Shaping a minibinder against a DUF305 protein

The target is a DUF305 domain-containing protein from Streptomyces asiaticus. Its site is a helical surface where acidic side chains mingle with lysines and a few nonpolar residues.

Target sequence: MAKEVYRHDRIHACPASAAAPPSRADVSFAQTMIPHHEQALEMAGLADERASNARIKSLAGQIEKAQDPEIATLKSWLKGWGKPEKASSDEMPGMHHGASGKDAMGGMMSEEDMRKLKAAKGPAFDRAFASMMIDHHKGAISMAKDEKKNGRNAKAKKLADDVVKSQSTEVATLRTLLDQL

Starting binder, 68 residues: SEERERKIAELLRRIDEYAREFPEPEDRAVFAELRRMIAEGESLVRISFRLRLHAREKRAARAARQAQ

The predicted pose of the binder on its target:
Amino acid sequence: MAKEVYRHDRIHACPASAAAPPSRADVSFAQTMIPHHEQALEMAGLADERASNARIKSLAGQIEKAQDPEIATLKSWLKGWGKPEKASSDEMPGMHHGASGKDAMGGMMSEEDMRKLKAAKGPAFDRAFASMMIDHHKGAISMAKDEKKNGRNAKAKKLADDVVKSQSTEVATLRTLLDQL
Amino acid sequence: SEERERKIAELLRRIDEYAREFPEPEDRAVFAELRRMIAEGESLVRISFRLRLHAREKRAARAARQAQ
């Protein structure tokens, strides 16, 4: 039986549910959600000087405030699990299924998309931000649903559930704003 | 890379500017932590966000006191 030298000398009183090894789905969820959330911060950070609609500015700030601590949480889990923050292509098999470069992390903006968003201001920024953030959020919701279905770690599945709920609400808000812009 | 180094230099300069605007010990502690995060390789996007958030909150608090 394979063992870590120091861990197998412990009694069975280890916190089994908290110490249970994460599944590959849990690790993949954390590794893919971190860069996904970081791009959301980048997109939302552009709104401060570029957005003209007050509700777009407000929602962008709410997105930043919600997603920054989630990044910290995801990073802390990977550290506690002994996993790197970035997977190699060999360590992210779920990222390879049905994904080419353009949709490798569902809903991610391309470099061209980000250039277009950075170049936009006023009403054009508001519309581009809302449209792109809807797609970006749908990618996060899809990854979180996969974690809920396939994950083993209770805290990761709880965060995934929270992501589905909160980002679905934000998608609805973004769609309403986009219709009015 | 040159692009990341350029972004780091700009971010450090912005931190210095905010530190001059907000020189209180508690503000300086926040800026010192942001500099540590840069040195440790933390995401520049997160550091930029936290810098902007701190400055916005401090300016809002100042404006609210002046409006009373």

Target residues are always marked as such below, and all others belong to the binder. Initially, the binder's third helix lays V45 against target L41 and E42, and F49 against target E64, K65 and D68, while its arginines pair with nearby acids. Every structure and outcome here comes from computation rather than laboratory measurement. Each variant is built on, and compared with, the best so far, called the working design.

Problem: What does E42S+R50M+R52D do to the starting design?

Solution: Computed binding goes down sharply, and the binder cannot be reliably placed. The original residues form salt bridges: loop residue E42 with target K75, R50 with target D68, and R52 with target E64. Aspartate at 52 may also repel that last partner, though no change is isolated.

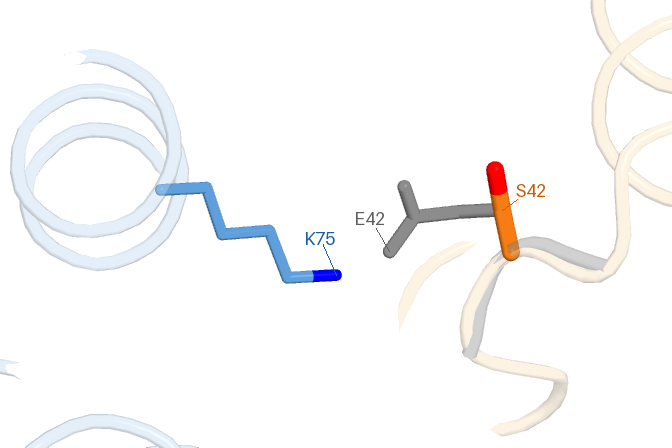
E42S beside target K75, overlaid on the earlier pose, with the old side chain gray, the new orange and target residues blue. The close-ups each come from a single predicted structure, whose polar contacts are dashed; the discussion ignores those that don't recur across predictions.

Problem: How does A39R+F49N+R52K fare?

Solution: It ranks far lower, with no dependable binding mode. A39, in helix 2, has no lasting target contact to lose. Likelier causes are the removal of the F49 ring from target E64, K65 and D68, and lysine's shorter reach toward target E64.

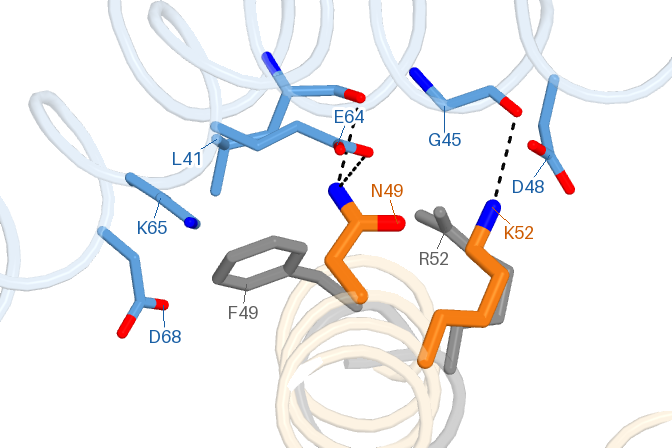
F49N+R52K near target D48, E64, K65 and D68.

Problem: What follows from V45P, near the start of helix 3?

Solution: Predicted affinity rises, and this becomes the working design. Proline rests against target L41 and E42 as valine does, while K7 gains a salt bridge to target E42. Proline often suits a helix's first turn, so it may steady the backbone here.

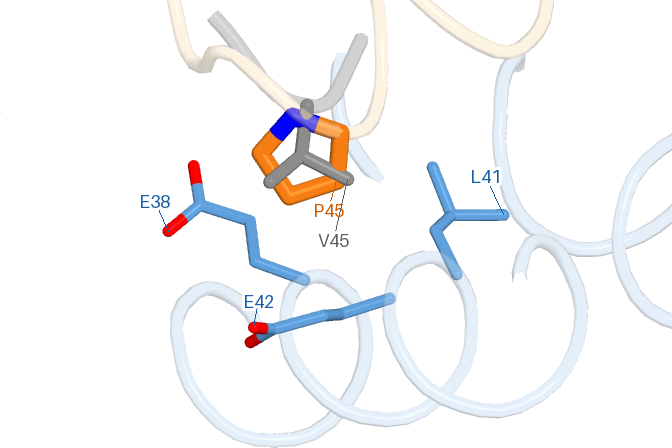
V45P beside target E38, L41 and E42.

Problem: Where does E5R+S43A+L53H rank?

Solution: It ranks higher, and all three changes carry forward. Position 5, in helix 1, makes no steady contact either way. In the loop, A43 gives up serine's hydrogen bond to target E38 but still lies against it. H53 settles against target K65, which leucine only grazes, and that fuller contact may contribute.

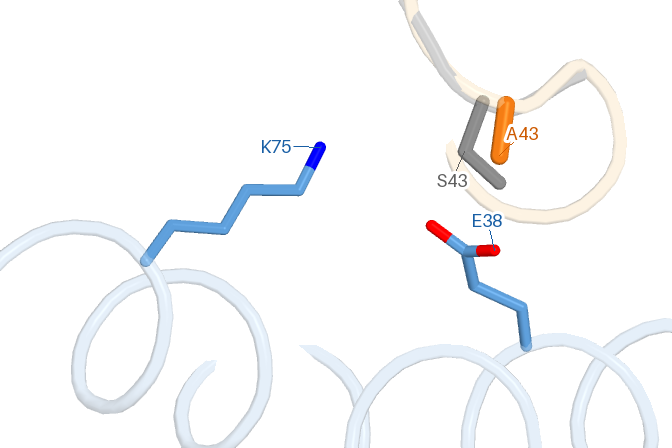
S43A with target E38 and K75.

Problem: What is the effect of E42M+F49K+R52K?

Solution: Predicted affinity falls steeply, leaving the binder's position uncertain. Methionine cannot keep the salt bridge to target K75, and K49 puts a flexible, charged chain where a ring meets target K65. K52 may also be a poor substitute for an arginine touching both target D48 and E64.

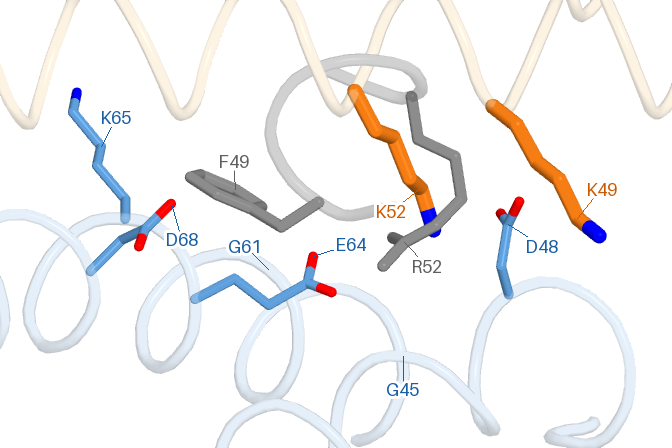
F49K+R52K among target D48, E64, K65 and D68.

Problem: How does helix 3 take P45L+R46Y+F49L+R50K?

Solution: The variant ranks far lower, and no convincing complex emerges. R46 lies against target L41 and I71, forms a salt bridge with target D68 and hydrogen-bonds to that residue's backbone. Tyrosine probably cannot do all this, although the accompanying changes disturb contact positions too.

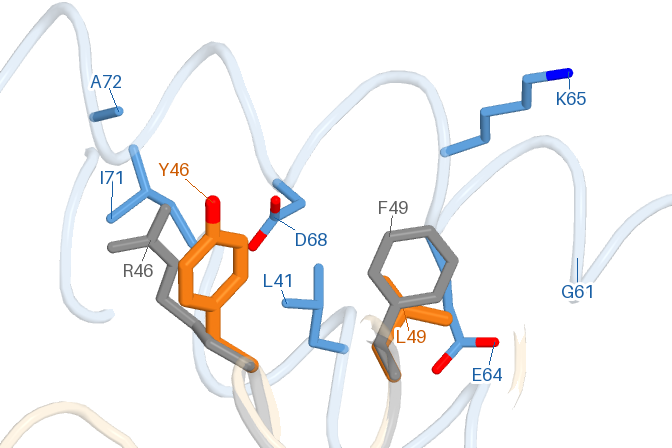
R46Y+F49L overlaid on the earlier pose, near target L41, E64, D68 and I71.

Problem: What happens with E3A+E42S+F49L?

Solution: Computed binding goes far down, without a reliable pose. E3, in helix 1, merely brushes target K118. Suspicion therefore falls on losing the bridge from E42 to target K75, or on replacing the flat F49 ring with a smaller, branched side chain.

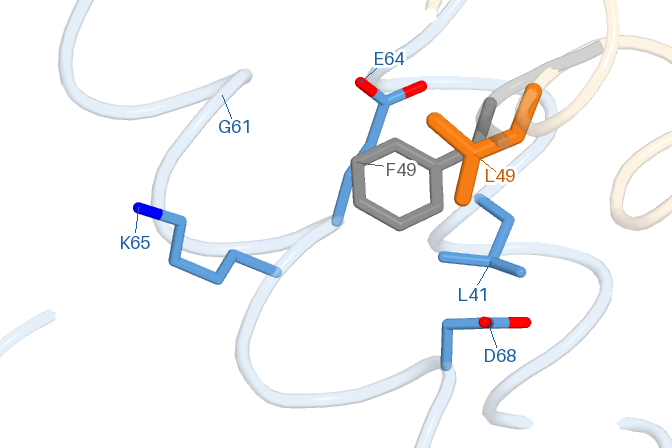
F49L facing target E64, K65 and D68.

Problem: Does the reversal A43S matter?

Solution: It is expected to reduce affinity, so alanine stays. Both residues sit against target E38, and serine does not recover its earlier hydrogen bond. This isolates a preference for alanine, perhaps because an unpaired hydroxyl is costly to shield from water.

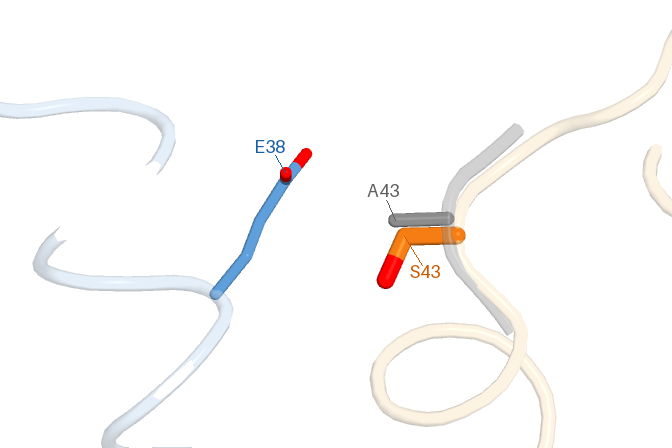
A43S next to target E38.

Problem: What does D16A do in helix 1?

Solution: Predicted affinity is essentially unchanged, and the change is not kept. Neither residue holds a target contact. Elsewhere, salt bridges from K7 to target E42 and from R14 to target E49 disappear, suggesting that they contribute little.

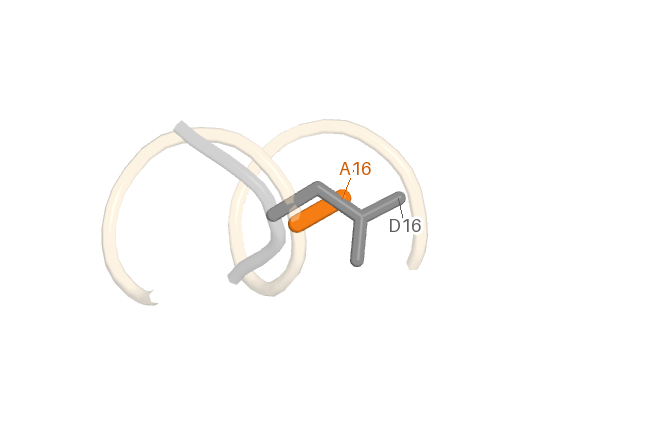
D16A, with no target residue near enough to draw.

Problem: How does F49P compare with the working design?

Solution: It ranks far lower. Where phenylalanine spans target E64, K65 and D68, proline reaches only the first. The binder shifts, and the K7 and R14 bridges are lost. Besides covering less surface, proline this far into a helix probably disrupts backbone hydrogen bonding.

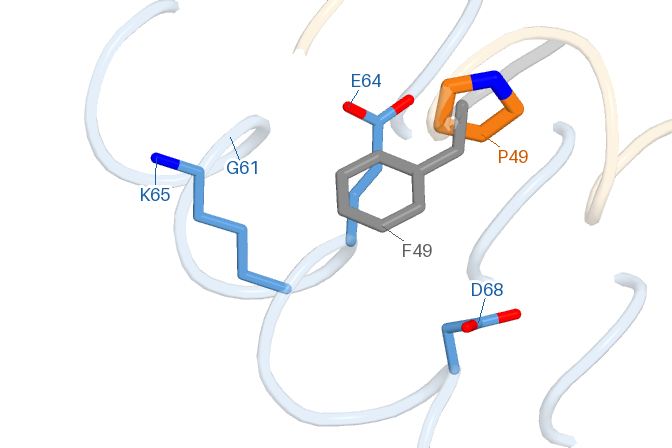
F49P with target G61, E64, K65 and D68.

Problem: What comes of K7E+I47V+R50Q+R56F?

Solution: Computed binding goes up, giving a new working design. E7 loses lysine's bridge to target E42, but also ends a like-charge encounter with target K118, which it just skims. Q50 replaces the salt bridge to target D68 with a hydrogen bond. F56 gives up the bridge to target D48, and position 47 has no steady contact before or after. Relieved repulsion may help, but the contacts do not clearly explain the gain.

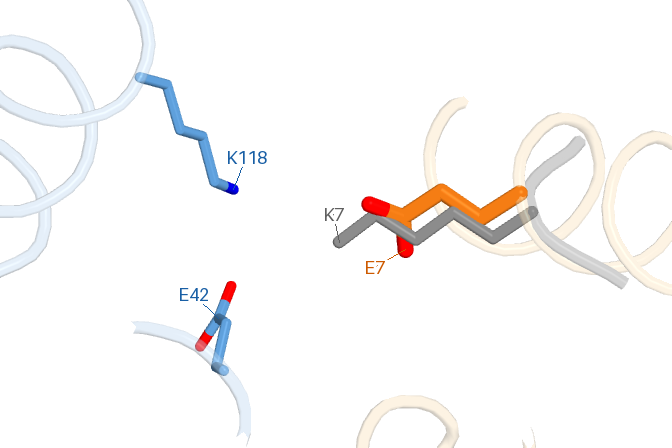
K7E with target E42 and K118.

Problem: Where does R46Y+F49Q+Q50E+R52H land?

Solution: Predicted affinity falls heavily, and the binder has no trustworthy placement. The changes replace R46 and Q50 at target D68, R52 at target E64, and the ring spanning both. Removing positive charges while adding a negative one probably suits this acidic patch poorly.

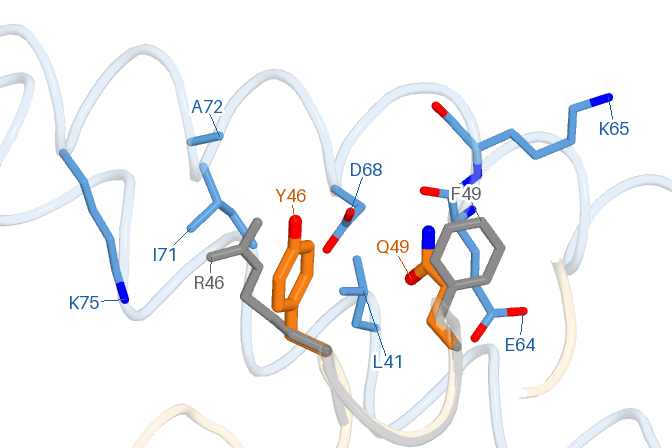
R46Y+F49Q overlaid on the earlier pose, near target E64, K65, D68 and I71.

Problem: How does E7L+P45A+F49N perform?

Solution: It ranks much lower. L7 loses a faint contact with target K118, while A45 still meets target L41 and E42. N49 retains target E64 but loses target K65 and D68, echoing F49P and making the missing ring the likeliest cause.

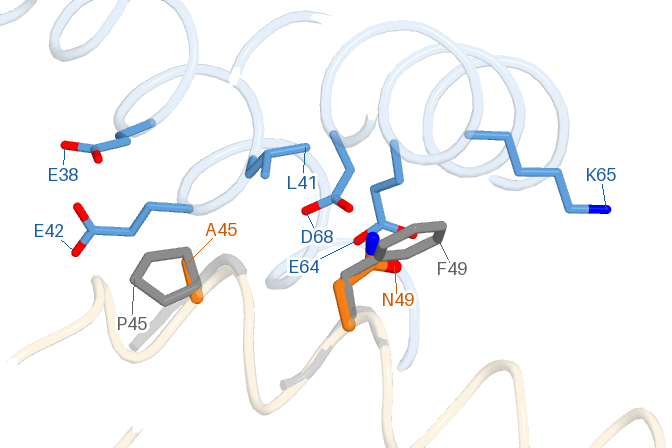
P45A+F49N with target L41, E42, E64, K65 and D68.

Problem: What is predicted for P45A+R46E+R52N?

Solution: It is expected to reduce affinity greatly, and no clear pose remains. Alanine replaces the proline beside target L41, E46 would confront target D68 with its own charge, and neutral N52 cannot form a salt bridge with target E64. The arginine losses plausibly dominate.

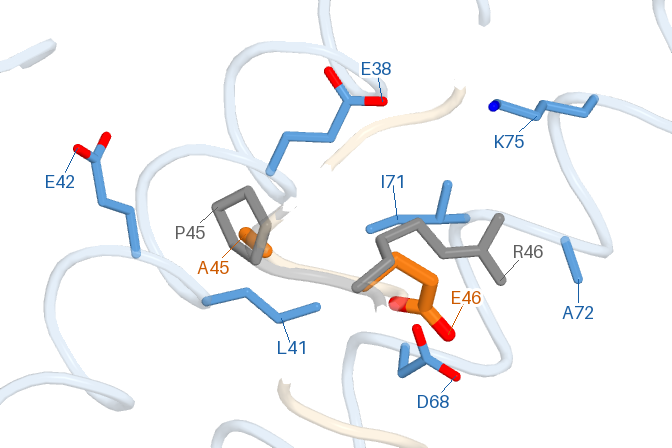
P45A+R46E overlaid on the earlier pose, near target L41, E42, D68 and I71.

Problem: What does R52H do alone?

Solution: Computed binding drops sharply, and the binder's placement becomes unreliable. Histidine is shorter than arginine and mostly neutral, so it probably cannot sustain the bridge to target E64. Here the loss traces to position 52 by itself.

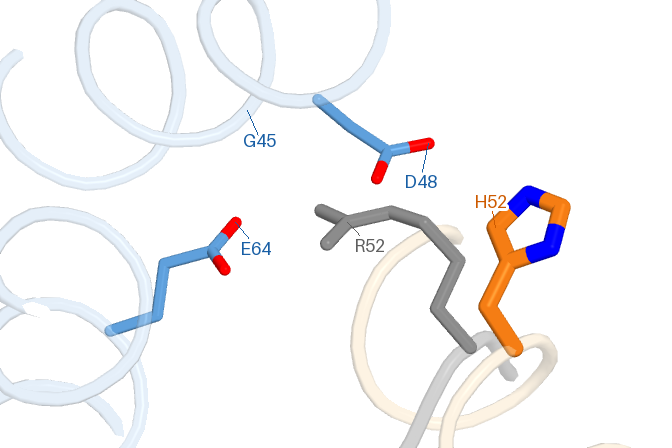
R52H near target G45, D48 and E64.

Problem: How does I15L+E42D+A43S rank?

Solution: It ranks lower. Position 15, in helix 1, stays out of steady contact. D42 keeps both the bridge to target K75 and the like-charge proximity to target E38, which S43 still touches. Q50 gains packing against target D68, while R46 loses its hydrogen bond to that backbone. A43S, already unfavorable alone, may explain the decline.

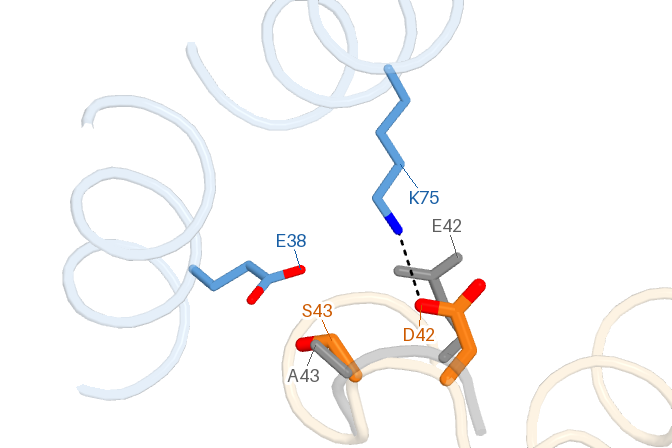
E42D+A43S beside target E38 and K75.

Problem: What results from E42I+Q50R+R52H?

Solution: Predicted affinity falls a long way, with no credible pose. Arginine at 50 could regain its bridge to target D68, but the charged partners of target K75 and E64 are gone. Given its effect alone, R52H may be explanation enough.

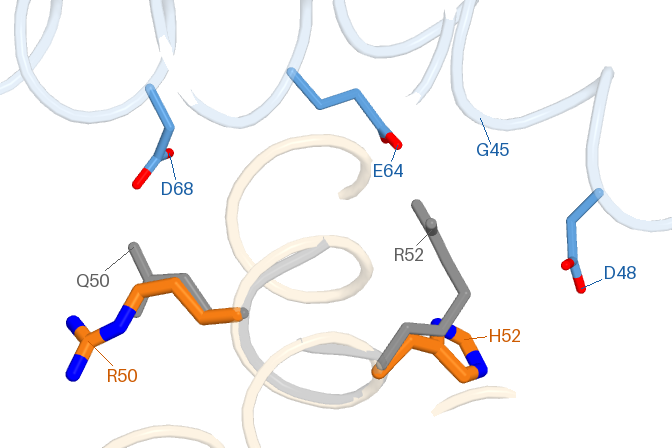
Q50R+R52H overlaid on the earlier pose, near target D48, E64 and D68.

Problem: How does the design respond to E7M+P45D+R46M?

Solution: It ranks far lower, and its docking is uncertain. E7 has only a glancing contact to lose. D45 would put an acid beside target L41 and E42, and methionine, though it might cover target I71, cannot reproduce arginine's polar bonds to target D68. Either could be responsible.

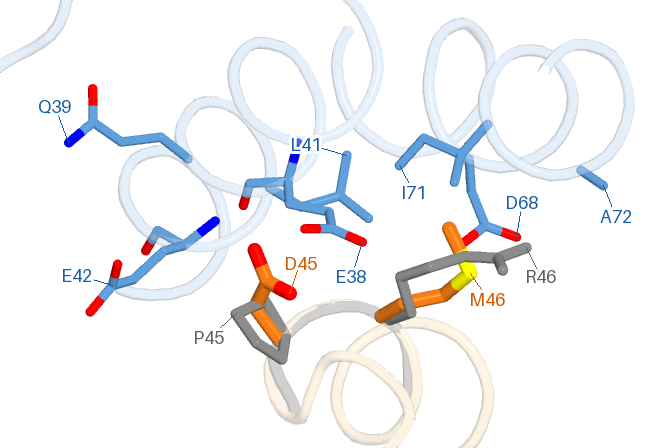
P45D+R46M overlaid on the earlier pose, near target L41, E42, D68 and I71.

The best design overall is E5R+K7E+S43A+V45P+I47V+R50Q+L53H+R56F. It ranks far higher than the start, and its interface is predicted with confidence.

Final sequence: SEERRREIAELLRRIDEYAREFPEPEDRAVFAELRRMIAEGEALPRVSFQLRHHAFEKRAARAARQAQ

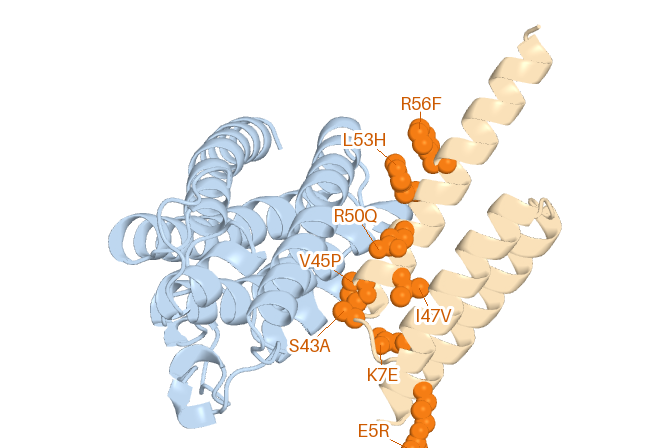
The final complex, with the target pale blue, the binder pale orange and side chains that differ from the start as orange spheres.

For this target, the predictions favor a helix carrying an aromatic ring between two arginines: F49 across target E64, K65 and D68, R52 paired with target E64, and R46 lying along target L41 and I71 while bonding to target D68. Single changes support F49 and R52, whereas the case for R46 rests on contacts and combined changes.

Around that core, they favor proline at 45 against target L41 and E42, and alanine at 43 against target E38. Less firmly, they support an acid at 42 for target K75, a hydrogen-bond donor at 50 for target D68, and histidine at 53 against target K65. The outlying salt bridges from positions 7, 14 and 56 appear dispensable. The predictions argue against shrinking F49 or putting proline there, replacing either central arginine, and turning new acids on helix 3 toward the target's own.